# Point mutations in a minibinder against a Winogradskyella pseudouridine synthase

The target is a pseudouridine synthase from uncultured Winogradskyella sp.

Target sequence: MIKSQYYKIYKPYGYLSQFINHQNKRRNKKLLSELFDLSKDVMAVGRLDEKSEGLLLLTTDGKFSNHITSSNFEKEYHVMVDGIITPEIIEELKTGVEISVEGKPYKTKACKAEILEDTSHISERFVRDERHGITTWLSITLTEGKFRQVRKMTAKVGLPTLRLVRVRIGDYKLDRMKPGEILPISY

Starting binder sequence: QLLDPIDNEYDRRYARYLLRKGKEKYAEGDMDKYDFEDLYDHVYAYFLRSGNDSFTFEELVDYIKQ

A model of the two together, with the target as the first chain:
């Protein structure tokens, strides 16, 4: 009897949140199967964008997957932005920002946000030449998940996202994992 | 030129780099609707912090497809 499997990974930048290319035209895409040799029943729980990094859960258990994706768990992101974050910008993010979702305006729900001063848990990655200006980090925690919501929010306040790292889904945490790592988790 | 309203030289140069990469991705057939939106939001943020809100998604798309 094969036991259900549950994992967390650090999804690196540039990888799709899938193990198999579903016959689309994007032939040179990097897949999770390049990083992990797992049973073919293992699937990602939800997804992270190709250019996003960090916590992604994996499982063979569809009930777990549905539980995680259908619930309003907090999702916490650590975000590198282009520019200087001010307390006024933090308050704007916390109270809600009007973004475009599927071509229509949407006011984001109230959320948690704060300037992030300790980034020792975040693996370094080259983003751009430092001559392009100062970058800073913030933490944003959402209970909703509109498509590319964090990126749209920071862009709307004039601080476009350069790195987006999901560090928590509910009680599941990235901790100090490095890109491409996998650890078993309990459910 | 499209990026002239961006007053910070380094922002303008980085926006130009992003547009060049977008054109490359489009030419390879690897640019979906969400990639266009992501690029637009990023570049628009530089217009916005220069006090300019006139840059449109259509302008981005037209530029990338040229």
């Amino acid at each position: 009897m094969i036991k259900s499997q549950y994992y967390k990974i650090y999804k690196p930048y540039g990888y799709l949140s899938q193990f198999i290319n579903h016959q689309n035209k994007r032939r040179n895409k990097k897949l999770l199967s390049e990083l992990f040799d797992l049973s073919k029943d293992v699937m990602a729980v939800g997804r992270l964008d190709e250019k996003s990094e960090g916590l992604l859960l994996l499982t063979t258990d569809g009930k777990f997957s549905n539980h995680i994706t259908s619930s309003n768990f907090e999702k916490e992101y650590h975000v590198m932005v282009d520019g200087i974050i001010t307390p006024e910008i933090i308050e704007e993010l916390k109270t809600g920002v009007e973004i475009s979702v599927e071509g229509k305006p949407y006011k984001t729900k109230a959320c948690k946000a704060e300037i992030l001063e300790d980034t020792s848990h975040i693996s370094e990655r080259f983003v751009r030449d430092e001559r392009h200006g100062i970058t800073t980090w913030l933490s944003i925690t959402l209970t909703e998940g509109k498509f590319r919501q964090v990126r749209k929010m920071t862009a709307k306040v004039g601080l476009p996202t350069l790195r987006l790292v999901r560090v928590r889904i509910g009680d599941y945490k990235l901790d100090r994992m490095k890109p491409g790592e996998i650890l078993p988790i309990s459910y | 030129q499209l990026l002239d309203p961006i007053d910070n030289e380094y922002d303008r140069r980085y926006a130009r780099y992003l547009l060049r990469k977008g054109k490359e991705k489009y030419a390879e057939g690897d640019m979906d609707k969400y990639d266009f939106e992501d690029l637009y939001d990023h570049v628009y943020a530089y217009f916005l912090r220069s006090g300019n809100d006139s840059f449109t998604f259509e302008e981005l798309v037209d530029y990338i497809k040229q």

All structures and effects on binding described here are computed predictions, plausible but not measured.

## R49H

Carrying R49H, the predicted complex appears far less stable than that of the starting design, which is the current lead. In helix 2 of the binder, R49 lies against target D82, forms a salt bridge with it, and hydrogen bonds to the backbones of target D82 and G158. Histidine retains the bond to G158 and rests against that residue, but loses D82 entirely. A short, mostly uncharged ring probably cannot bridge the two sites as arginine does. The mutation is dropped.

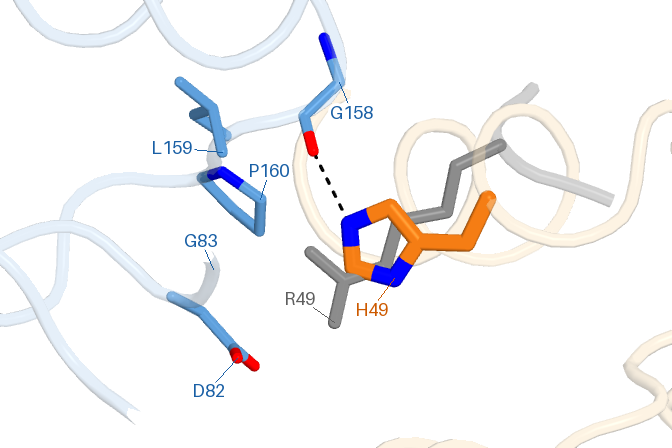
Binder mutation R49H near target D82 and G158, with the old side chain in gray, the new one in orange and target residues in blue. The close-ups each come from a single predicted structure, whose polar contacts are dashed; the text goes by what most predictions agree on, which may be fewer bonds.

## Y14R

Following Y14R, the binder is predicted to bind much more weakly. Y14, in helix 1, nestles against target R128, H132 and L162. Of these, arginine touches only R128, placing one positive charge beside another. Loss of the aromatic surface and added repulsion are both likely contributors, and Y14 is retained.

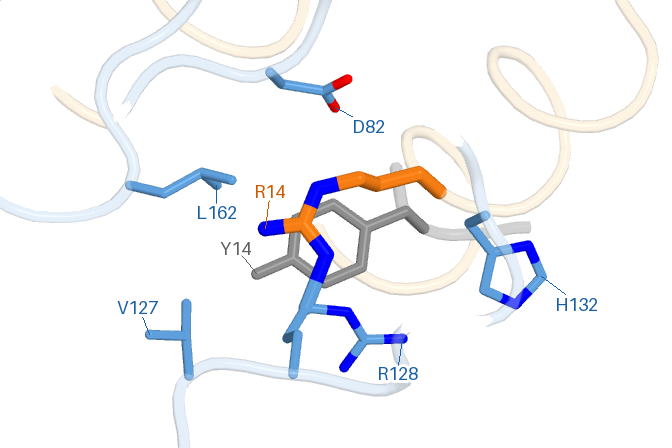
Binder mutation Y14R near target R128, H132 and L162.

## D32S

Introduced into this binder, D32S is predicted to be neutral for binding. D32 sits in the loop between helices 1 and 2 and forms a salt bridge with target R26, whereas serine makes no persistent contact with the target. This pairing between two loops seems to contribute little, as is common for salt bridges exposed to water. The current lead is unchanged.

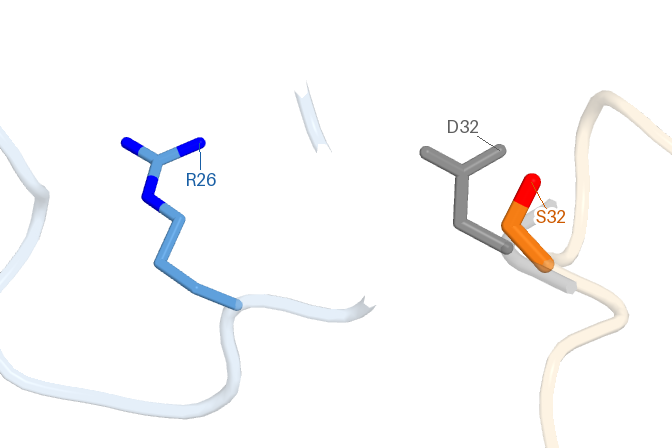
Binder mutation D32S near target R26.

## A45I

If A45I is applied to the binder, predicted binding falls sharply. A45, in helix 2, fits against target A155, G158 and P160, where a target helix gives way to a loop. The mutant cannot be placed on the target with confidence, so its contacts are unknown. One plausible explanation is that a site suited to a methyl group has no room for a branched side chain. Alanine stays.

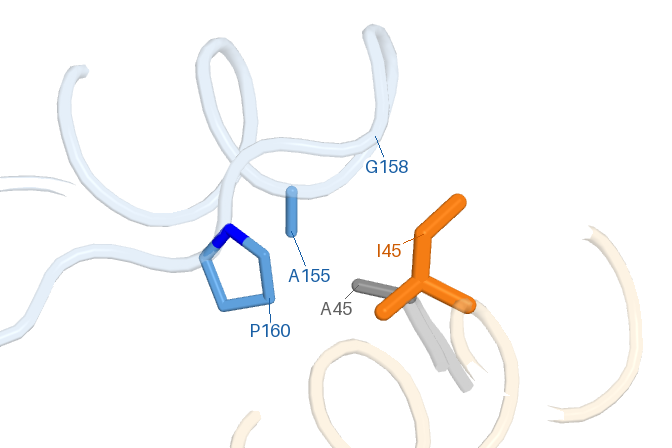
Binder mutation A45I with target A155, G158 and P160.

## D35E

The D35E mutant has a predicted affinity similar to that of the current lead. D35, in helix 2, only grazes target R148, and the longer glutamate finds no lasting partner. The salt bridges from binder D30 to target K29 and from binder D32 to target R26 also disappear, which again suggests that this loop carries little of the interaction. The mutation is not kept.

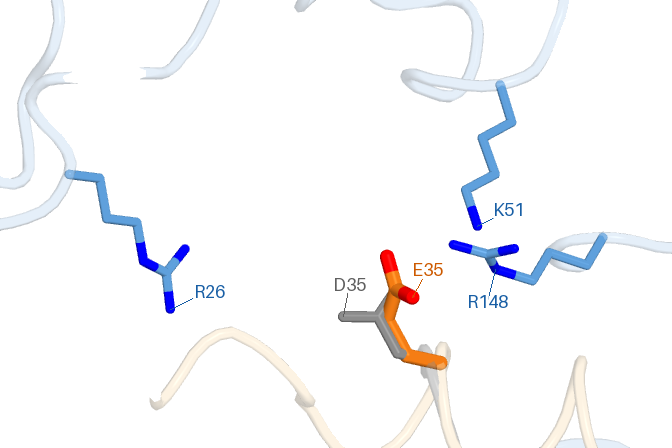
Binder mutation D35E near target R26, K51 and R148.

## D32W

The D32W mutation does essentially nothing to predicted binding. Tryptophan gives up the salt bridge with target R26 and leans against that arginine instead. With an acid, a small polar residue and a large aromatic all performing alike, binder position 32 appears permissive. The current lead keeps D32.

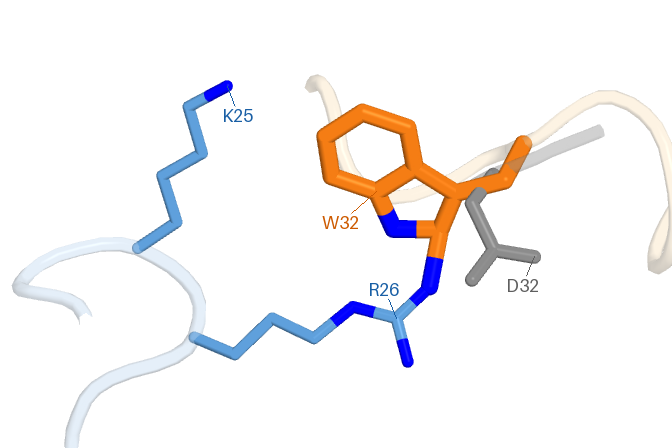
Binder mutation D32W near target K25 and R26.

## R49M

With R49M, the modelled complex appears much less stable than that of the current lead. Methionine touches target G158 but provides neither the salt bridge to target D82 nor the backbone hydrogen bonds. Elsewhere, binder D35 gains a salt bridge with target K51, while binder D30 and D41 lose theirs with target K29 and K152.

Methionine is long and flexible, so length alone does not seem sufficient here. Both replacements at position 49 lose D82, pointing to arginine's charged, hydrogen-bonding tip as the important feature. R49 is retained.

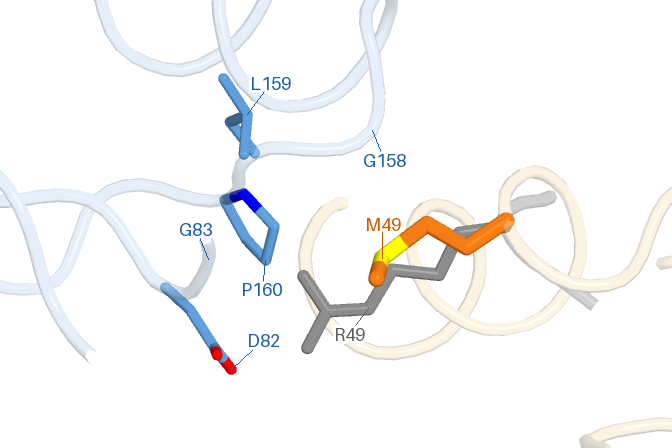
Binder mutation R49M near target D82 and G158.

## Y34E

After Y34E, the binder is expected to bind more strongly. Y34, near the start of helix 2, rests on target F147. Glutamate instead touches target D49 and lies close to the negative charges of both D49 and the neighboring target E50. Binder D35 gains a salt bridge with target K51, but the bridges from binder D30 to target K29 and from binder D41 to target K152 are lost. Like charges also draw together, with binder R13 near target R131 and binder D32 near target E50.

These contacts do not readily explain the gain. Removing the bulky ring may let this end of the helix settle differently, but that is speculative. The Y34E mutant becomes the current lead.

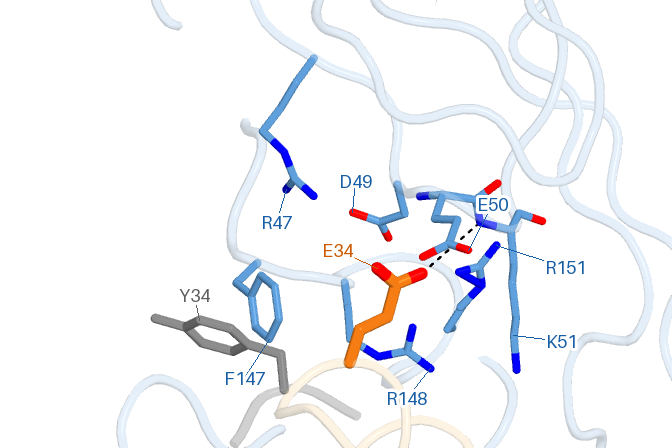
Binder mutation Y34E near target D49, E50, K51 and F147.

## L48Y

In the current lead, L48Y is a neutral change for predicted binding. L48, toward the end of helix 2, contacts target K156, while tyrosine lies against the adjacent target V157 and G158. The larger ring apparently trades one surface contact for another of similar value, and the mutation is not carried forward.

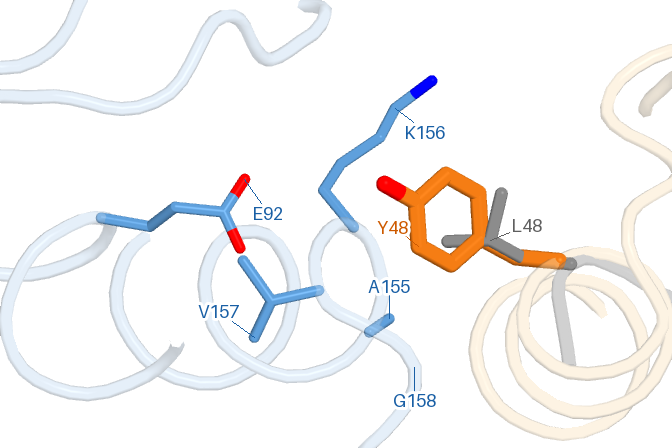
Binder mutation L48Y near target K156, V157 and G158.

## H42F

When H42F is applied, predicted binding goes up. In the current lead, H42 of helix 2 touches target P160 and hydrogen bonds to the backbone of target T161. Phenylalanine cannot form that bond, but it spreads across target P160, T161 and L162.

The broader nonpolar contact probably outweighs the hydrogen bond, since proline and leucine make good partners for a hydrophobic ring. The gain comes even though binder D38, D41 and Y46 lose close packing with target R148, K152 and P160, respectively. The current lead now carries both Y34E and H42F.

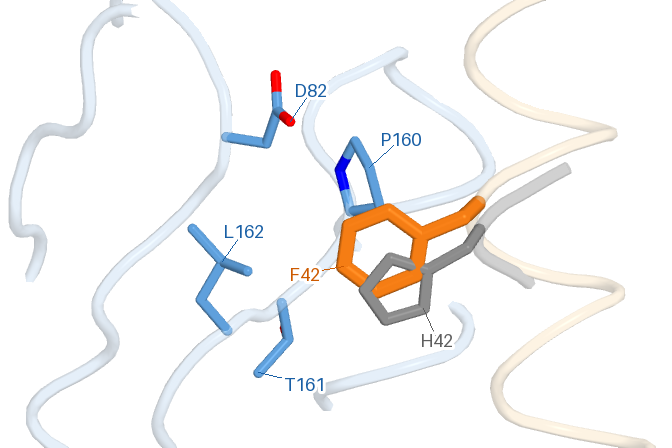
Binder mutation H42F near target P160, T161 and L162.

## A45I revisited

Carrying A45I in this background, the predicted complex appears far less stable than that of the current lead. Isoleucine touches the same target residues as alanine, A155, G158 and P160, but the binder shifts on the target. Binder K33 and E37 pull away from target F147, and E37 also leaves target R148. Binder Y10 and Y14 gain contacts with target R131 and L162, while binder D35 approaches the like charge of target E50.

The large loss in both backgrounds suggests that extra bulk at position 45 keeps helix 2 from seating properly. A45 is retained.

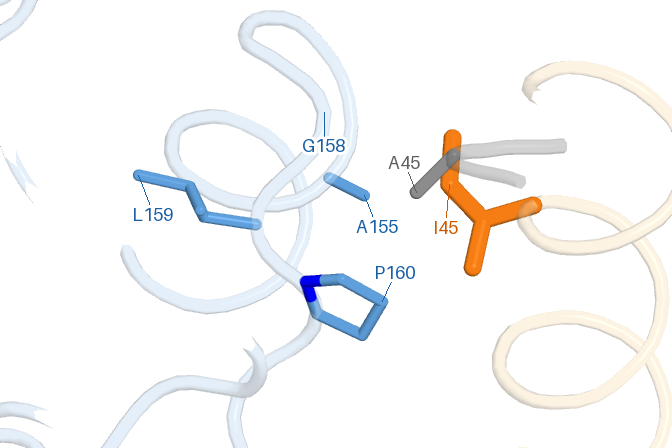
Binder mutation A45I near target A155, G158, L159 and P160.

## Y10E

Following Y10E, the binder is predicted to bind about as strongly as before. In the current lead, Y10 of helix 1 only brushes target R131 and H132, and glutamate has similarly slight contact with R131. Binder D11 gains a salt bridge with R131, and binder Y14 moves from target H132 toward target E130 and R131. Binder R49 also packs less closely with target D82. These rearrangements seem to balance out, and the mutation is not adopted.

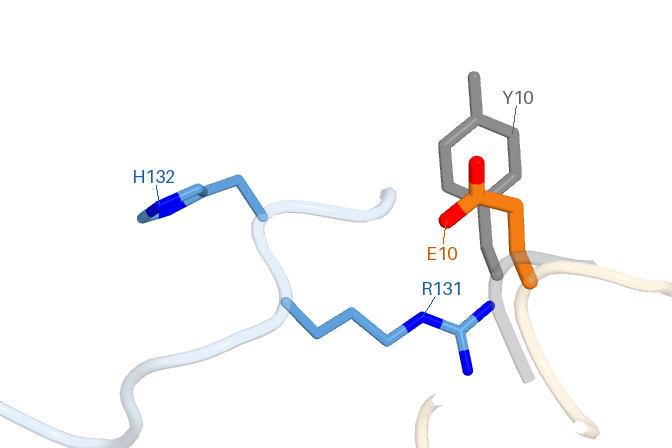
Binder mutation Y10E near target R131 and H132.

## Y44D

Introduced into the current lead, Y44D is a setback for predicted binding. Y44, in helix 2, lies against target K156, and aspartate replaces this packing with a salt bridge. Binder L48 loses contact with target V157, while binder R49 gains contact with target G158.

A ring covering the lysine's hydrocarbon stem may be worth more than a charge pair at its tip. Aspartate is also a poor helix former, which could add to the cost. Y44 stays.

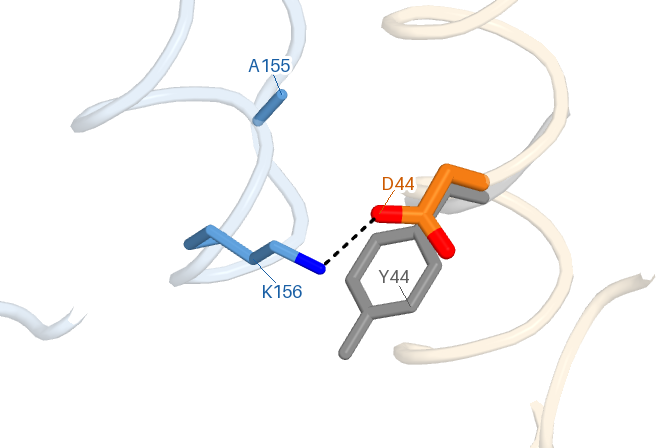
Binder mutation Y44D near target A155 and K156.

## R20E

If R20E is applied, binding is expected to stay flat. Neither arginine nor glutamate at this helix 1 position makes sustained contact with the target, which probably explains why the charge reversal is tolerated. The current lead is unchanged.

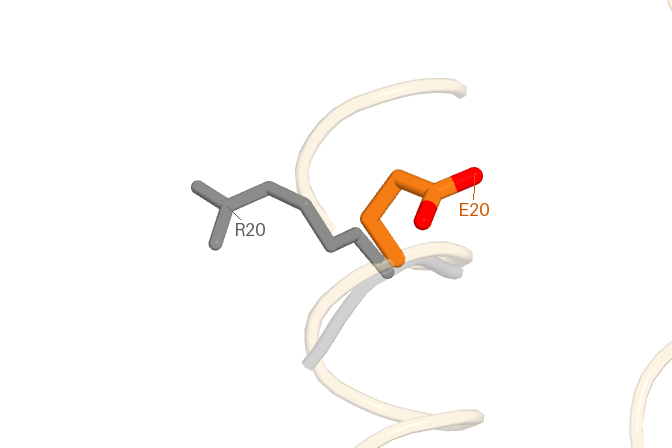
Binder mutation R20E, with no target residue close enough to be drawn.

## Y10R

For the Y10R mutant, computed affinity is comparable to that of the current lead. Arginine settles against target H132 and G133, where tyrosine only skims target R131 and H132. The closer contact brings no evident benefit. Since either charge can replace tyrosine, binder position 10 appears peripheral, and Y10 is left in place.

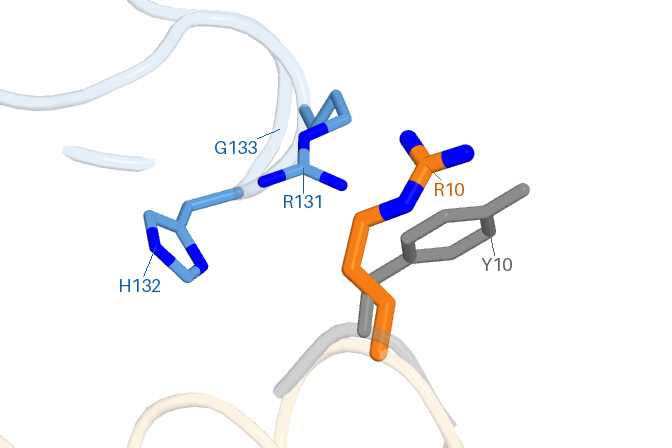
Binder mutation Y10R near target R131, H132 and G133.

## Y46K

Relative to the current lead, Y46K greatly reduces predicted binding. Y46, in helix 2, both lies against target D82 and hydrogen bonds to it. Lysine forms a salt bridge with D82, but the binder changes position. Binder Y14 loses target R128 and H132, binder F55 moves onto H132, and binder Y63 hydrogen bonds to D82 and touches target L162.

The rigid tyrosine ring probably helps set the binder's orientation in a way that a flexible lysine cannot, despite its complementary charge. The mutation is dropped.

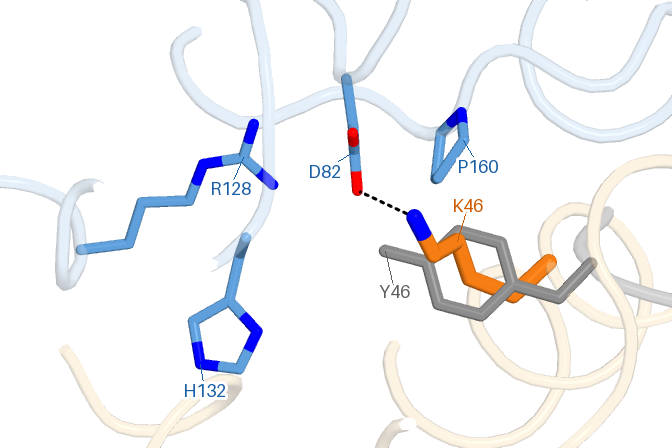
Binder mutation Y46K with target D82, R128, H132 and P160.

## E37H

With E37H, the modelled complex appears as stable as that of the current lead. Glutamate and histidine at this helix 2 position both rest against target F147 and R148, suggesting that the negative charge is dispensable. Binder F42 gains a contact with target D82 as binder R49 packs less closely with it. The mutation is not kept.

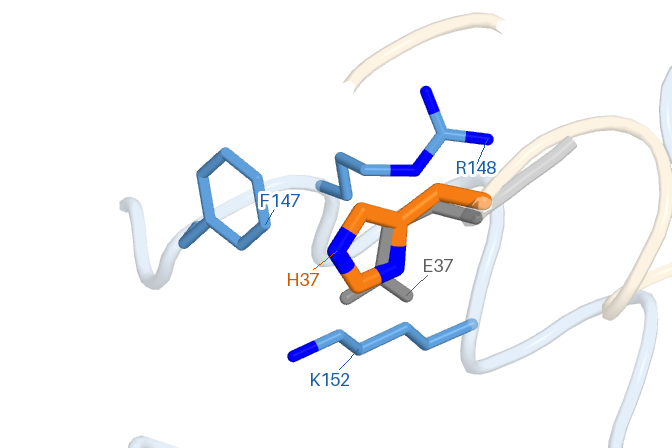
Binder mutation E37H near target F147, R148 and K152.

## Final design

The best design overall carries Y34E and H42F. It is predicted to bind far better than the starting design, and its interface is modelled with confidence.

Final binder sequence: QLLDPIDNEYDRRYARYLLRKGKEKYAEGDMDKEDFEDLYDFVYAYFLRSGNDSFTFEELVDYIKQ

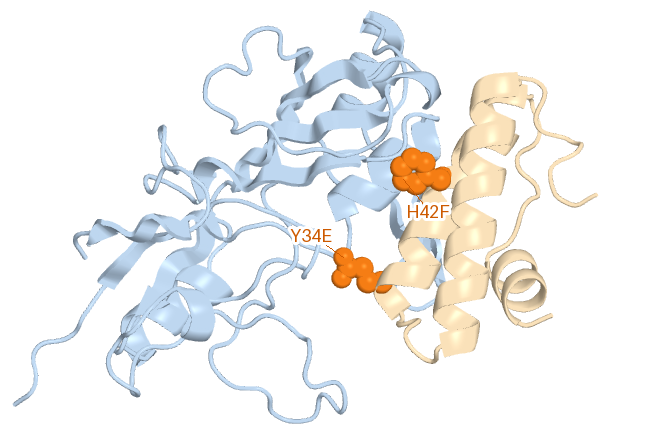
The final complex, with the target in pale blue, the binder in pale orange and the side chains that differ from the start as orange spheres.

## What the predictions favor

The predictions favor a binder whose helix 2 sits closely against target D82 and the target segment from A155 to L162. Target D82 is best served by binder R49, which supplies a salt bridge and backbone hydrogen bonds, together with Y46, which supplies a ring and a hydroxyl. Binder position 45 favors the small alanine against target A155, G158 and P160. Aromatic side chains are preferred around this core, with binder F42 over target P160 to L162, binder Y44 along target K156, and binder Y14 against target R128 and H132.

At the other end of helix 2, binder position 34 favors glutamate over tyrosine for reasons that remain unclear. Nearby, binder D35, D38 and D41 pair with target K51 and R148 in the final model, although the value of those charges is not tested individually. Binder positions 10, 20, 32, 35, 37 and 48 tolerate the replacements tried, without a predicted gain.

The changes to avoid are added bulk at binder position 45, loss of the arginine at 49, and charged replacements for the tyrosines at 14, 44 and 46. At the last two positions, even a new salt bridge is not predicted to make up for the lost ring.